# Antibody Fv substitutions against PZ12b

The target is the bacterial protein PZ12b: MKLNLKKSFQKDFDKLLLNGFDDSVLKEVILTLRKKEPLPPPFKDHALKGVWKPYRECHIKPDVLLVYRVKDNVLTLVRLGSHSELF

The starting Fv, numbered sequentially along each chain, is: VH: EVQLVESGGGLVQPGGSLRLSCAASGFTFSLYSMNWVRQAPGKGLEWVGEILNYFGDGTTHYAESVKGRFTISRDDSKNSLYLQMNSLKTEDTAVYYCARLLGPYIRVRGKIVYYAPWGQGTTVTVSS VL: DIVMTQTPLSLSVTPGQPASISCKSSQSLVDLSGNTFLNWVLQKPGQSPQRLIYEVSNRDSGVPDRFSGSGSGTDFTLKISRVEAEDVGVYYCMQDLDLYTFGQGTKLEIK

Computed backbone of the complex, before any changes:
């Protein structure tokens, strides 16, 4: 499926990289999602509610969440960071 | 320390082609999206297009005024950004800047700040 | 496309006096997390553009504290508390929520 990076995700990713974030796990998660495969249980992948309803989140690390959406064969990456920064 | 240097500008006839280059230094080029912005003589700034970072898999976006005629590419191994301009029109006459519009966070005295460099520009003149 | 509209398009200011530039977007620049995607850029005479303000009110490195940004949603303001001769140039607002769009620019001159 196609990949779409929102500006918010790009800014989040840039900030994490400057602070030494290792993107290897994120890359594996994105590859799995692009193949339309379920994420393994440790990633705690689940649907978000309320104003976030069309989006999902998963845990790249205990303190790093990925907010994303899949629609019309497009994987959209929306946010990347801690729960307090995102919500 | 952070520098962006454009080159490849010149005089070209309408319908012609030209390739601009931007050499980047002082930061890890592959991590960041890059942009081309232009300024026609005596006019304001106009965004031309972007190319996403390595994670964005080379995805590009263009202003409607150049879509189908201009192509942005990058070579991360050479820290270089390119703009291929085809089917040039007189209205494409401008100074062309490469820029990081989403600049990196850097620390100054323990604070995280943003830095979004622009190059010095290269002049393209499309005239008979 | 998000349209950015600046007023005034030209401003002539006595040194030491304040200046204010308005920018209005055709749609909200706020995302779901509450971040606002509005920036200010200055182009001094004969120079390349440089970013002054990001995310409405944050000064870039080296920008004097006499520059301040404010606003929310669709209405934004850049203020210079005391204009100095080095402040002459063209000021642009720019949105980066959806691609990039510049305002028309405001030329600041000293009278």
């Amino acid at each position: 499926m196609k990949l779409n990076l929102k500006k918010s995700f790009q800014k989040d990713f840039d900030k994490l990289l400057l602070n030494g974030f290792d993107d290897s796990v994120l890359k594996e998660v994105i590859l799995t999602l692009r193949k339309k495969e379920p994420l393994p249980p440790p990633f705690k992948d689940h649907a978000l509610k309320g104003v976030w309803k069309p989006y999902r989140e998963c845990h790249i690390k205990p303190d790093v969440l990925l907010v994303y959406r899949v629609k019309d064969n497009v994987l959209t990456l929306v946010r990347l960071g801690s729960h307090s920064e995102l919500f | 320390e952070v520098q962006l240097v454009e080159s490849g500008g010149g005089l070209v006839q309408p319908g012609g082609s030209l390739r601009l280059s931007c050499a980047a230094s002082g930061f890890t080029f592959s991590l960041y999206s890059m942009n081309w912005v232009r300024q026609a003589p005596g006019k304001g700034l106009e965004w031309v297009g972007e190319i996403l970072n390595y994670f964005g898999d080379g995805t590009t976006h263009y202003a409607e005024s150049v879509k189908g005629r201009f192509t942005i590419s990058r070579d991360d191994s050479k820290n270089s950004l390119y703009l291929q301009m085809n089917s040039l029109k007189t209205e494409d006459t401008a100074v062309y800047y490469c820029a990081r519009l989403l600049g990196p966070y850097i620390r100054v005295r323990g604070k995280i700040v943003y830095y979004a460099p622009w190059g010095q520009g290269t002049t393209v003149t499309v005239s008979s | 496309d998000i349209v950015m509209t600046q007023t005034p398009l030209s401003l002539s200011v006595t040194p030491g006096q304040p200046a204010s530039i308005s920018c209005k977007s055709s749609q909200s620049l706020v995302d779901l997390s509450g971040n606002t995607f509005l920036n200010w850029v200055l182009q001094k005479p004969g120079q390349s553009p440089q970013r002054l303000i990001y995310e409405v009110s944050n000064r870039d490195s080296g920008v004097p504290d006499r520059f301040s940004g404010s606003g929310s949603g669709t209405d934004f303001t850049l203020k210079i508390s005391r204009v100095e001769a080095e402040d002459v140039g063209v000021y642009y607002c720019m949105q980066d929520l959806d691609l990039y769009t510049f305002g028309q620019g405001t030329k600041l001159e000293i009278k």

All structures and binding effects here are computational predictions, not experimental measurements.

## VH F55->L

In the starting design, our first baseline, VH F55 touches target L5, F9, F13, L26 and K27. What is the predicted effect on binding of putting leucine here?

A net gain, and this mutant becomes the baseline. Leucine keeps only target F9 and F13, suggesting that a compact fit matters more than reach on this hydrophobic patch.

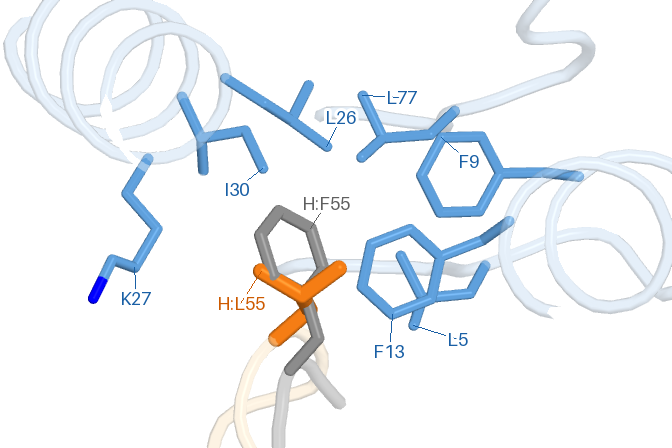
VH F55->L near target L5, F9 and F13, with the old side chain gray, the new one orange and target residues blue. Throughout, dashed lines are the polar contacts of just the one model drawn; the description keeps to bonds found in a majority of the models.

## VH G56->W

VH G56 only grazes target L3 and L5. Does tryptophan raise predicted binding?

No, it lowers it, and glycine stays. The ring reaches target L3, L5, F9, F13, I30 and L77, but VH L31, S33 and Y54 lose contacts with target L17, Q10 and F13, respectively. Its bulk probably displaces the surrounding loops.

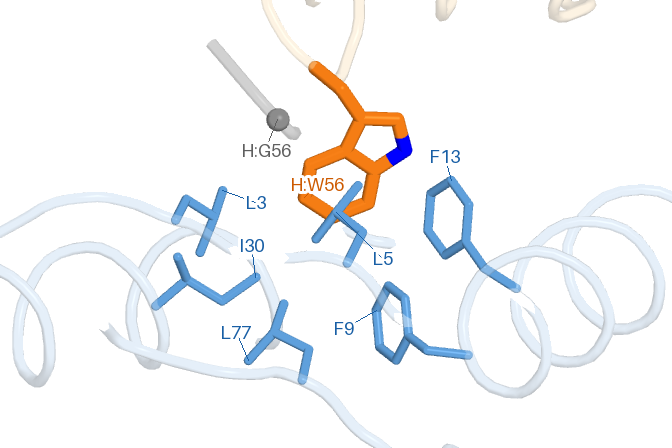
VH G56->W among target L3, L5, F9, F13, I30 and L77.

## VH L52->P

VH L52 rests against target L5. With proline here, would the Fv be a poorer binder?

Yes, it is predicted to be poorer, so the baseline stands. Proline hardly reaches target L5, and its rigid backbone may also distort CDR-H2.

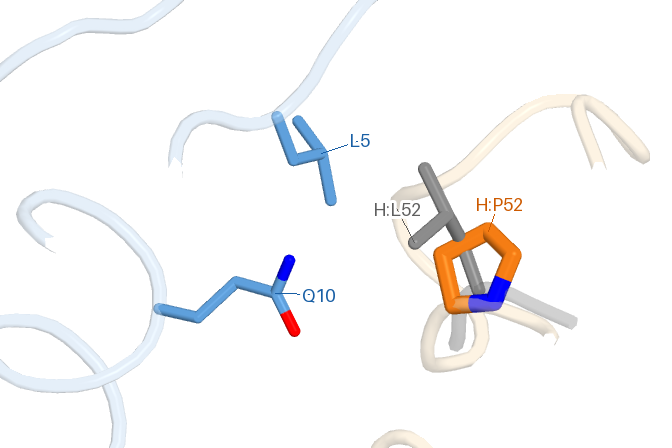
VH L52->P beside target L5 and Q10.

## VH L55->Y and VL L32->R

VH L55 contacts target F9 and F13, while VL L32 contacts target W52 and Y55. How do tyrosine and arginine, respectively, affect computed affinity?

The effect is strongly negative, and neither is kept. No reliable bound arrangement emerges, so contacts cannot explain the loss. Both put larger, more polar groups against aromatic surfaces, and either could be responsible.

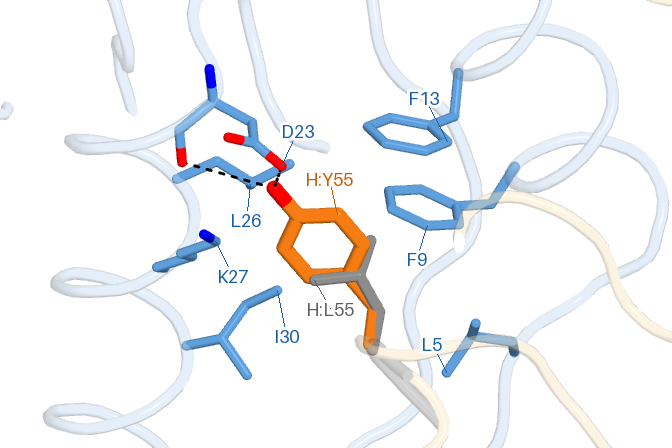
VH L55->Y with target F9, F13 and their neighbors.

## VL F37->H

VL F37 lies against target K7, S8 and K11. What does histidine do to modelled binding?

It brings a net gain and joins the baseline. Histidine gives up target K7, keeps S8 and K11, and adds a hydrogen bond to K11, while VL S33 settles against target L86. A ring that can accept a hydrogen bond plausibly suits this lysine-rich helix.

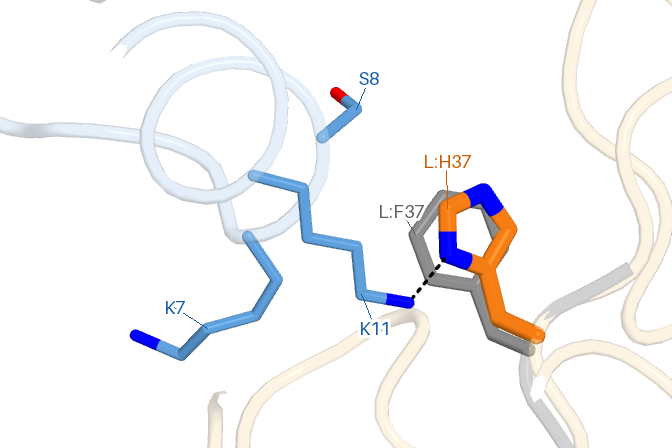
VL F37->H beside target K7, S8 and K11.

## VL S33->N

VL S33 hydrogen-bonds to target R79 and the backbone of target L86, and also nestles against L86. Is asparagine expected to raise binding?

No, it is expected to lower it sharply, and serine stays. Asparagine still bonds to target R79 but loses L86. Despite gains elsewhere, VH T59 loses its bond to the target L3 backbone and VL H37 leaves target S8. The site may be too tight for an amide.

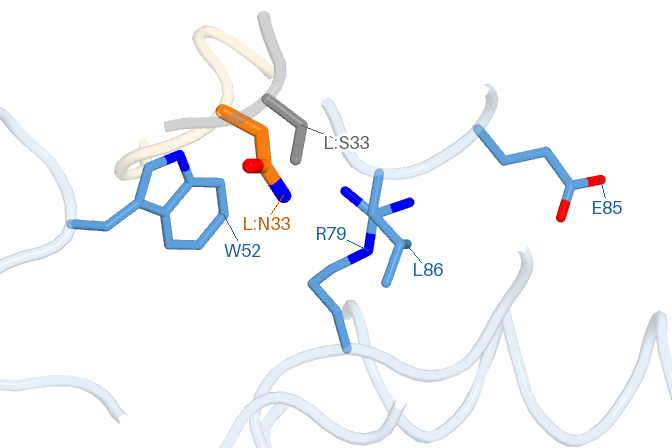
VL S33->N near target R79 and L86.

## VH S33->L and VH R100->H

VH S33 hydrogen-bonds to target Q10, and VH R100 brushes target D14. Would leucine and histidine in their places make a poorer binder?

Yes, a far poorer one by prediction, and both are dropped. Leucine touches target Q10 without bonding, histidine finds no lasting contact, and VH T59 loses its bond to target L3. Lost hydrogen bonds are a plausible cause, though neither substitution is tested alone.

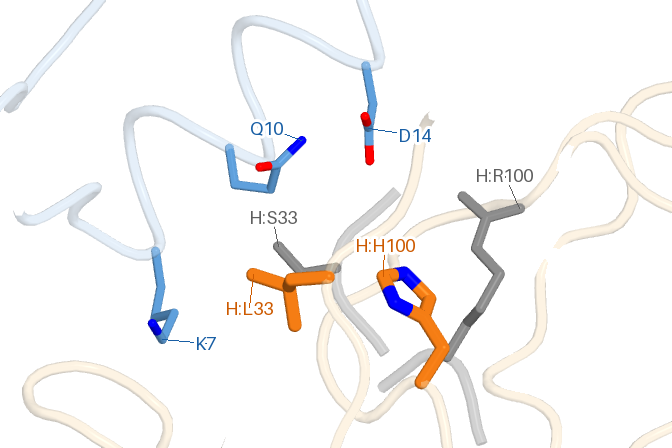
VH S33->L and VH R100->H with target K7, Q10 and D14.

## VH Y105->G and VH I106->V

VH Y105 leans on target K15 and L18, while VH I106 scarcely reaches L18. Is the predicted effect on affinity of shrinking them to glycine and valine positive, negative or null?

Positive, and both enter the baseline. Each new residue only skims target L18, but VH P104 now meets target K15. Less bulk may let CDR-H3 sit more comfortably on the helix, although neither substitution can be credited separately.

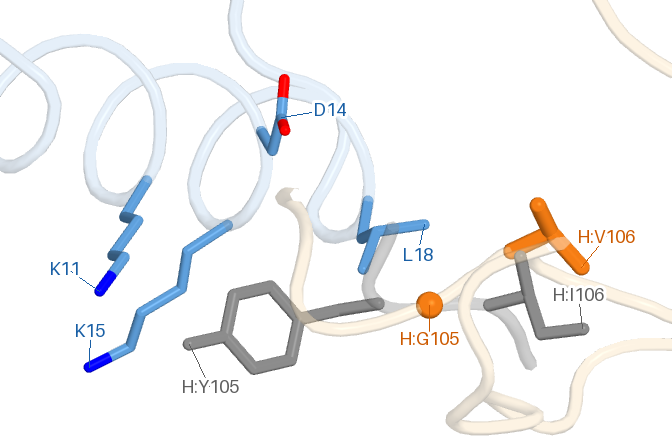
VH Y105->G and VH I106->V near target K11, D14, K15 and L18.

## VH L52->P and VH L55->E

VH L52 now touches target N4 and L5, and VH L55 touches target F9 and F13. What is the net effect of proline at the first position and glutamate at the second?

A large predicted loss in binding, leaving the baseline unchanged. The mutant cannot be placed on the target with confidence. Proline is already unfavorable alone, and a charge facing two phenylalanines probably adds to the cost.

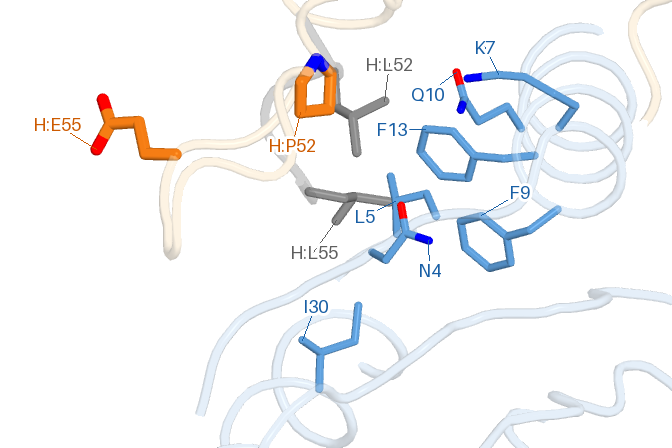
VH L52->P and VH L55->E, laid onto the earlier design's pose, near target N4, L5, F9 and F13.

## VL S33->M

VL S33 links target R79 and the L86 backbone through hydrogen bonds. Does methionine raise computed binding?

It doesn't; it lowers it greatly and is set aside. Methionine lies against target W52 and R79 but makes neither bond. VL H37 loses target S8, though the VL L99 backbone gains a bond to target K7. Nonpolar contact seems a poor replacement for the small hydroxyl.

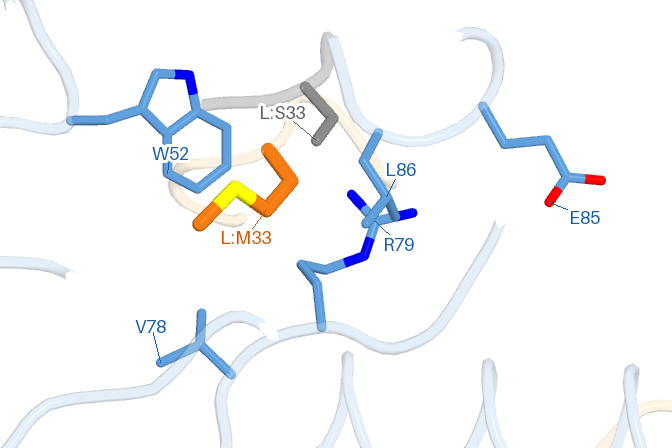
VL S33->M among target W52, R79 and L86.

## VH R107->L

VH R107 touches target L18 and hydrogen-bonds to its backbone. Suppose leucine were present: would predicted binding be poorer?

Yes, much poorer, so arginine remains. Leucine preserves the contact with target L18, but its side chain cannot donate a hydrogen bond. That bond is probably the valuable part.

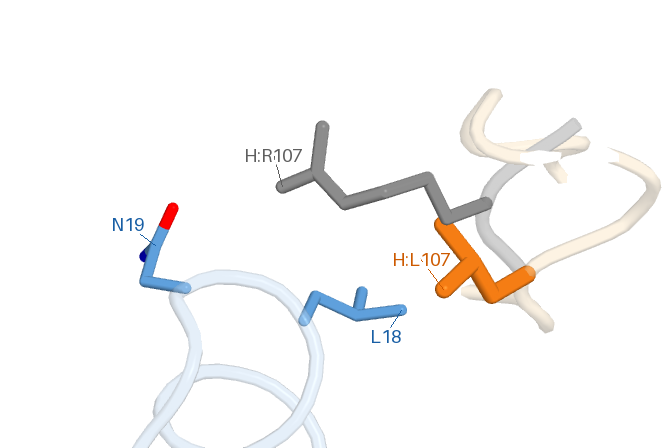
VH R107->L beside target L18 and N19.

## VH Y54->L

VH Y54 sits against target F13 and K27 and hydrogen-bonds to target D23. Which way does leucine move modelled affinity?

Steeply down, and tyrosine is retained. Leucine holds no stable contact with the target, apparently lacking both the reach of the ring and the hydroxyl needed for D23.

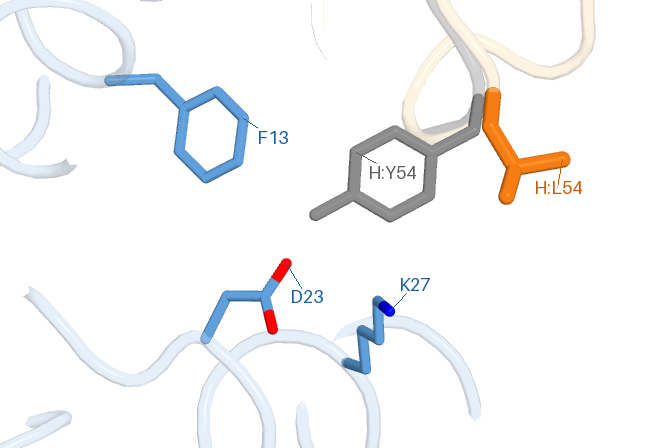
VH Y54->L with target F13, D23 and K27.

## VL L32->T and VL Y100->Q

VL L32 covers target V51, W52 and Y55, while VL Y100 lies along target K7. What is the net effect of changing them to threonine and glutamine?

A large loss in predicted binding, and neither is carried forward. Threonine only grazes target W52, and glutamine hardly meets K7. VH T59 also loses its bond to target L3, and VL S33 its packing against target L86. Reduced nonpolar contact is a likely cause, with each substitution's share unknown.

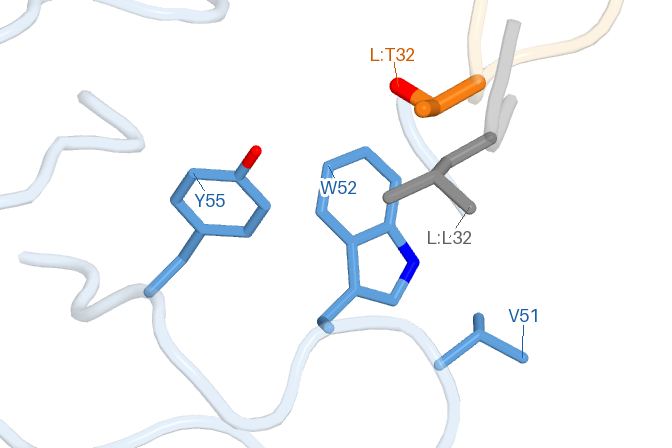
VL L32->T near target V51, W52 and Y55.

## VH P104->L

VH P104 contacts target K15 and L18. Does leucine raise predicted binding?

It doesn't; binding is about flat, and the baseline keeps proline. Leucine makes no persistent contact, and VH R107 loses its packing against target L18 while keeping the hydrogen bond. These nonpolar contacts may contribute little.

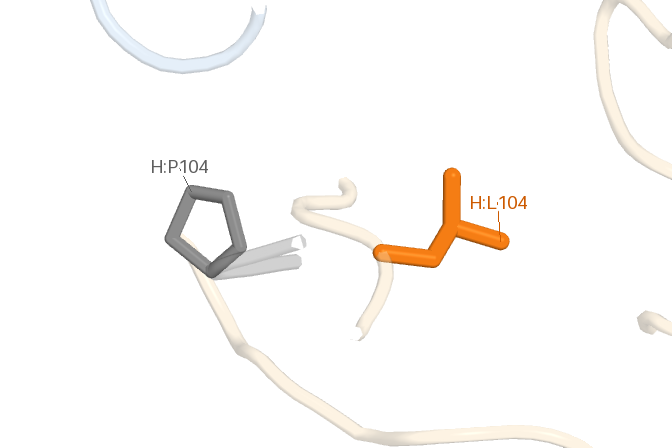
VH P104->L, with the old binder laid onto the new pose and no target residue close enough to draw.

## VL H37->D

VL H37 touches target S8 and K11 and hydrogen-bonds to K11. Would aspartate make the Fv a poorer binder?

Yes, a much poorer one is predicted, and histidine stays. Aspartate and VL E55 both form salt bridges with target K11, but the ring's packing disappears. VL S33 also loses its bond to target L86, and CDR-H3 loses some contact with target K15 and L18. Charge pairing apparently cannot make up for the altered fit.

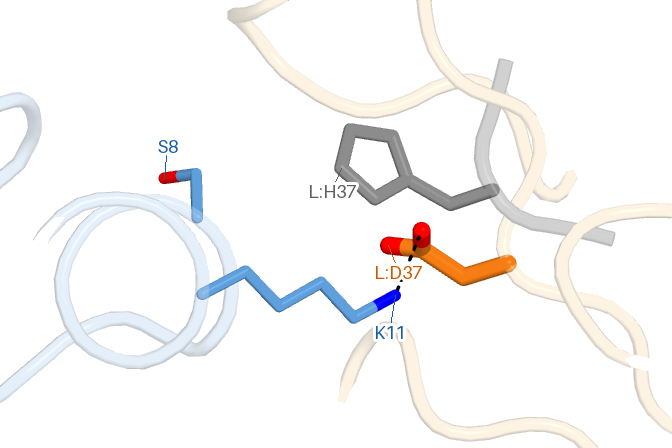
VL H37->D beside target S8 and K11.

## VL S33->D

VL S33 bonds to the positively charged target R79 and to the L86 backbone. Is the computed effect of aspartate on affinity positive, negative or null?

Strongly negative, so the baseline holds. Aspartate touches target S8 and R79 with no salt bridge and neither original bond. New polar contacts form with target K6 and K7, but losses include the VH E50 salt bridge to K7 and the VH T59 bond to L3. Like asparagine and methionine, it loses the target L86 backbone, suggesting that serine's geometry matters.

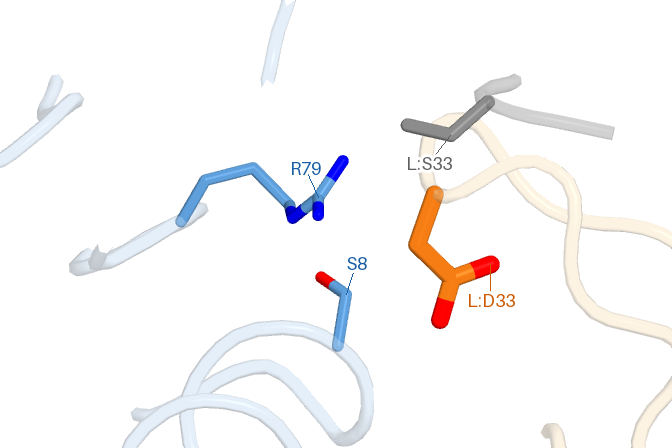
VL S33->D near target S8 and R79, with the old binder laid onto the new pose.

## VH L102->G

VH L102 nestles among target K7, Q10 and K11. What happens to predicted binding with glycine here?

It falls sharply, and leucine is kept. Glycine has no stable target contact, and both VH R107 and VH I112 let go of target L18, hydrogen bond included. Leucine probably anchors CDR-H3 against the nonpolar stems of these polar side chains.

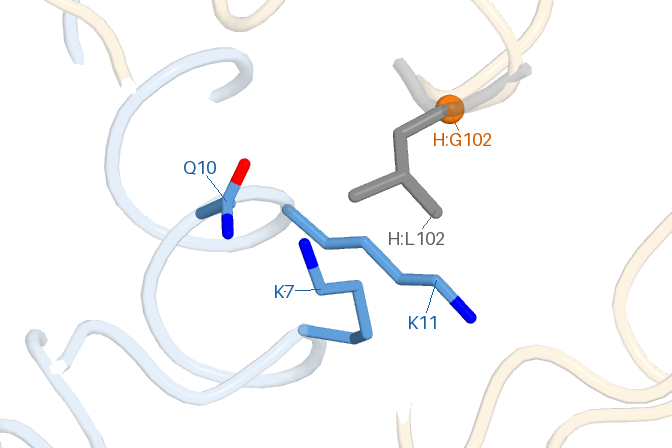
VH L102->G with target K7, Q10 and K11.

## VH G103->A

VH G103 makes only glancing contact with target D14. Is alanine expected to raise binding?

No, predicted binding is about the same, and glycine stays. Alanine likewise just brushes target D14, so its methyl group seems to be tolerated without adding anything.

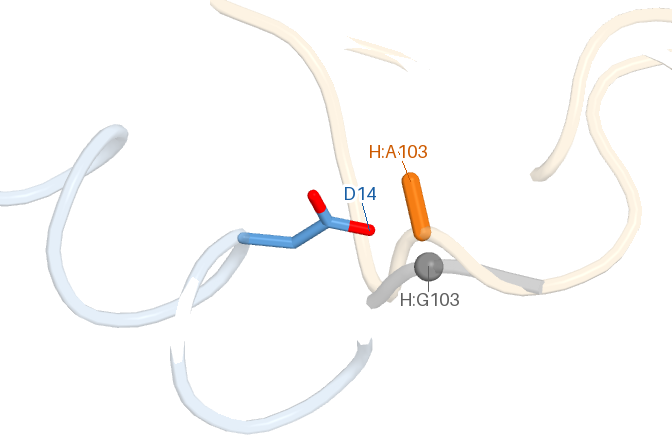
VH G103->A beside target D14.

## What does PZ12b want from a binder?

The best design of the series carries VH F55->L, VH Y105->G, VH I106->V and VL F37->H, and is predicted to bind far better than the start: VH: EVQLVESGGGLVQPGGSLRLSCAASGFTFSLYSMNWVRQAPGKGLEWVGEILNYLGDGTTHYAESVKGRFTISRDDSKNSLYLQMNSLKTEDTAVYYCARLLGPGVRVRGKIVYYAPWGQGTTVTVSS VL: DIVMTQTPLSLSVTPGQPASISCKSSQSLVDLSGNTHLNWVLQKPGQSPQRLIYEVSNRDSGVPDRFSGSGSGTDFTLKISRVEAEDVGVYYCMQDLDLYTFGQGTKLEIK

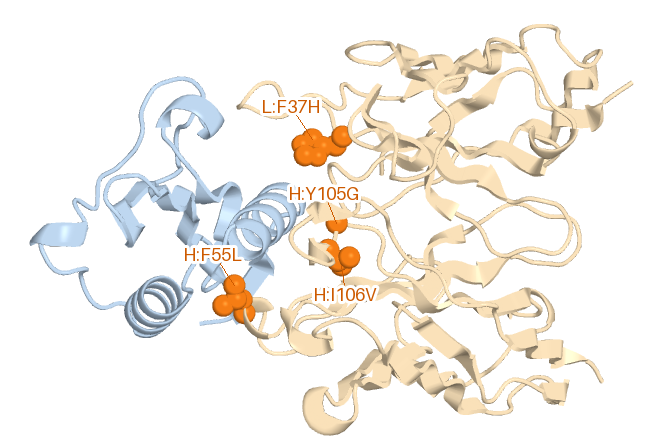
The final complex, with the target pale blue, the binder pale orange and side chains that differ from the start as orange spheres.

On the target's hydrophobic patches, the predictions favor medium-sized nonpolar side chains: VH L55 against target F9 and F13, VH L52 against target L5, and probably VL L32 against target V51, W52 and Y55, though that position is only changed in pairs. VH Y54 adds a ring and a hydrogen bond to target D23.

Along the target helix from K7 to L18, they favor VH L102 as an anchor, a polar ring at VL H37, and a long hydrogen-bond donor at VH R107, with small residues at VH 105 and 106 taken together. VH E50 and VL D96 form salt bridges with target K7 and K11, and VH S33 bonds to target Q10, although none of these is tested alone. Near target R79 and L86, the small hydroxyl of VL S33 outranks every replacement tried.

The predictions disfavor tryptophan at VH 56, proline at VH 52, and swapping a hydrogen-bonding side chain for a purely nonpolar one. They also disfavor aspartate at VL 33 or 37, despite the positive charges nearby. Extra contacts appear to help only when the surrounding fit and hydrogen bonds survive.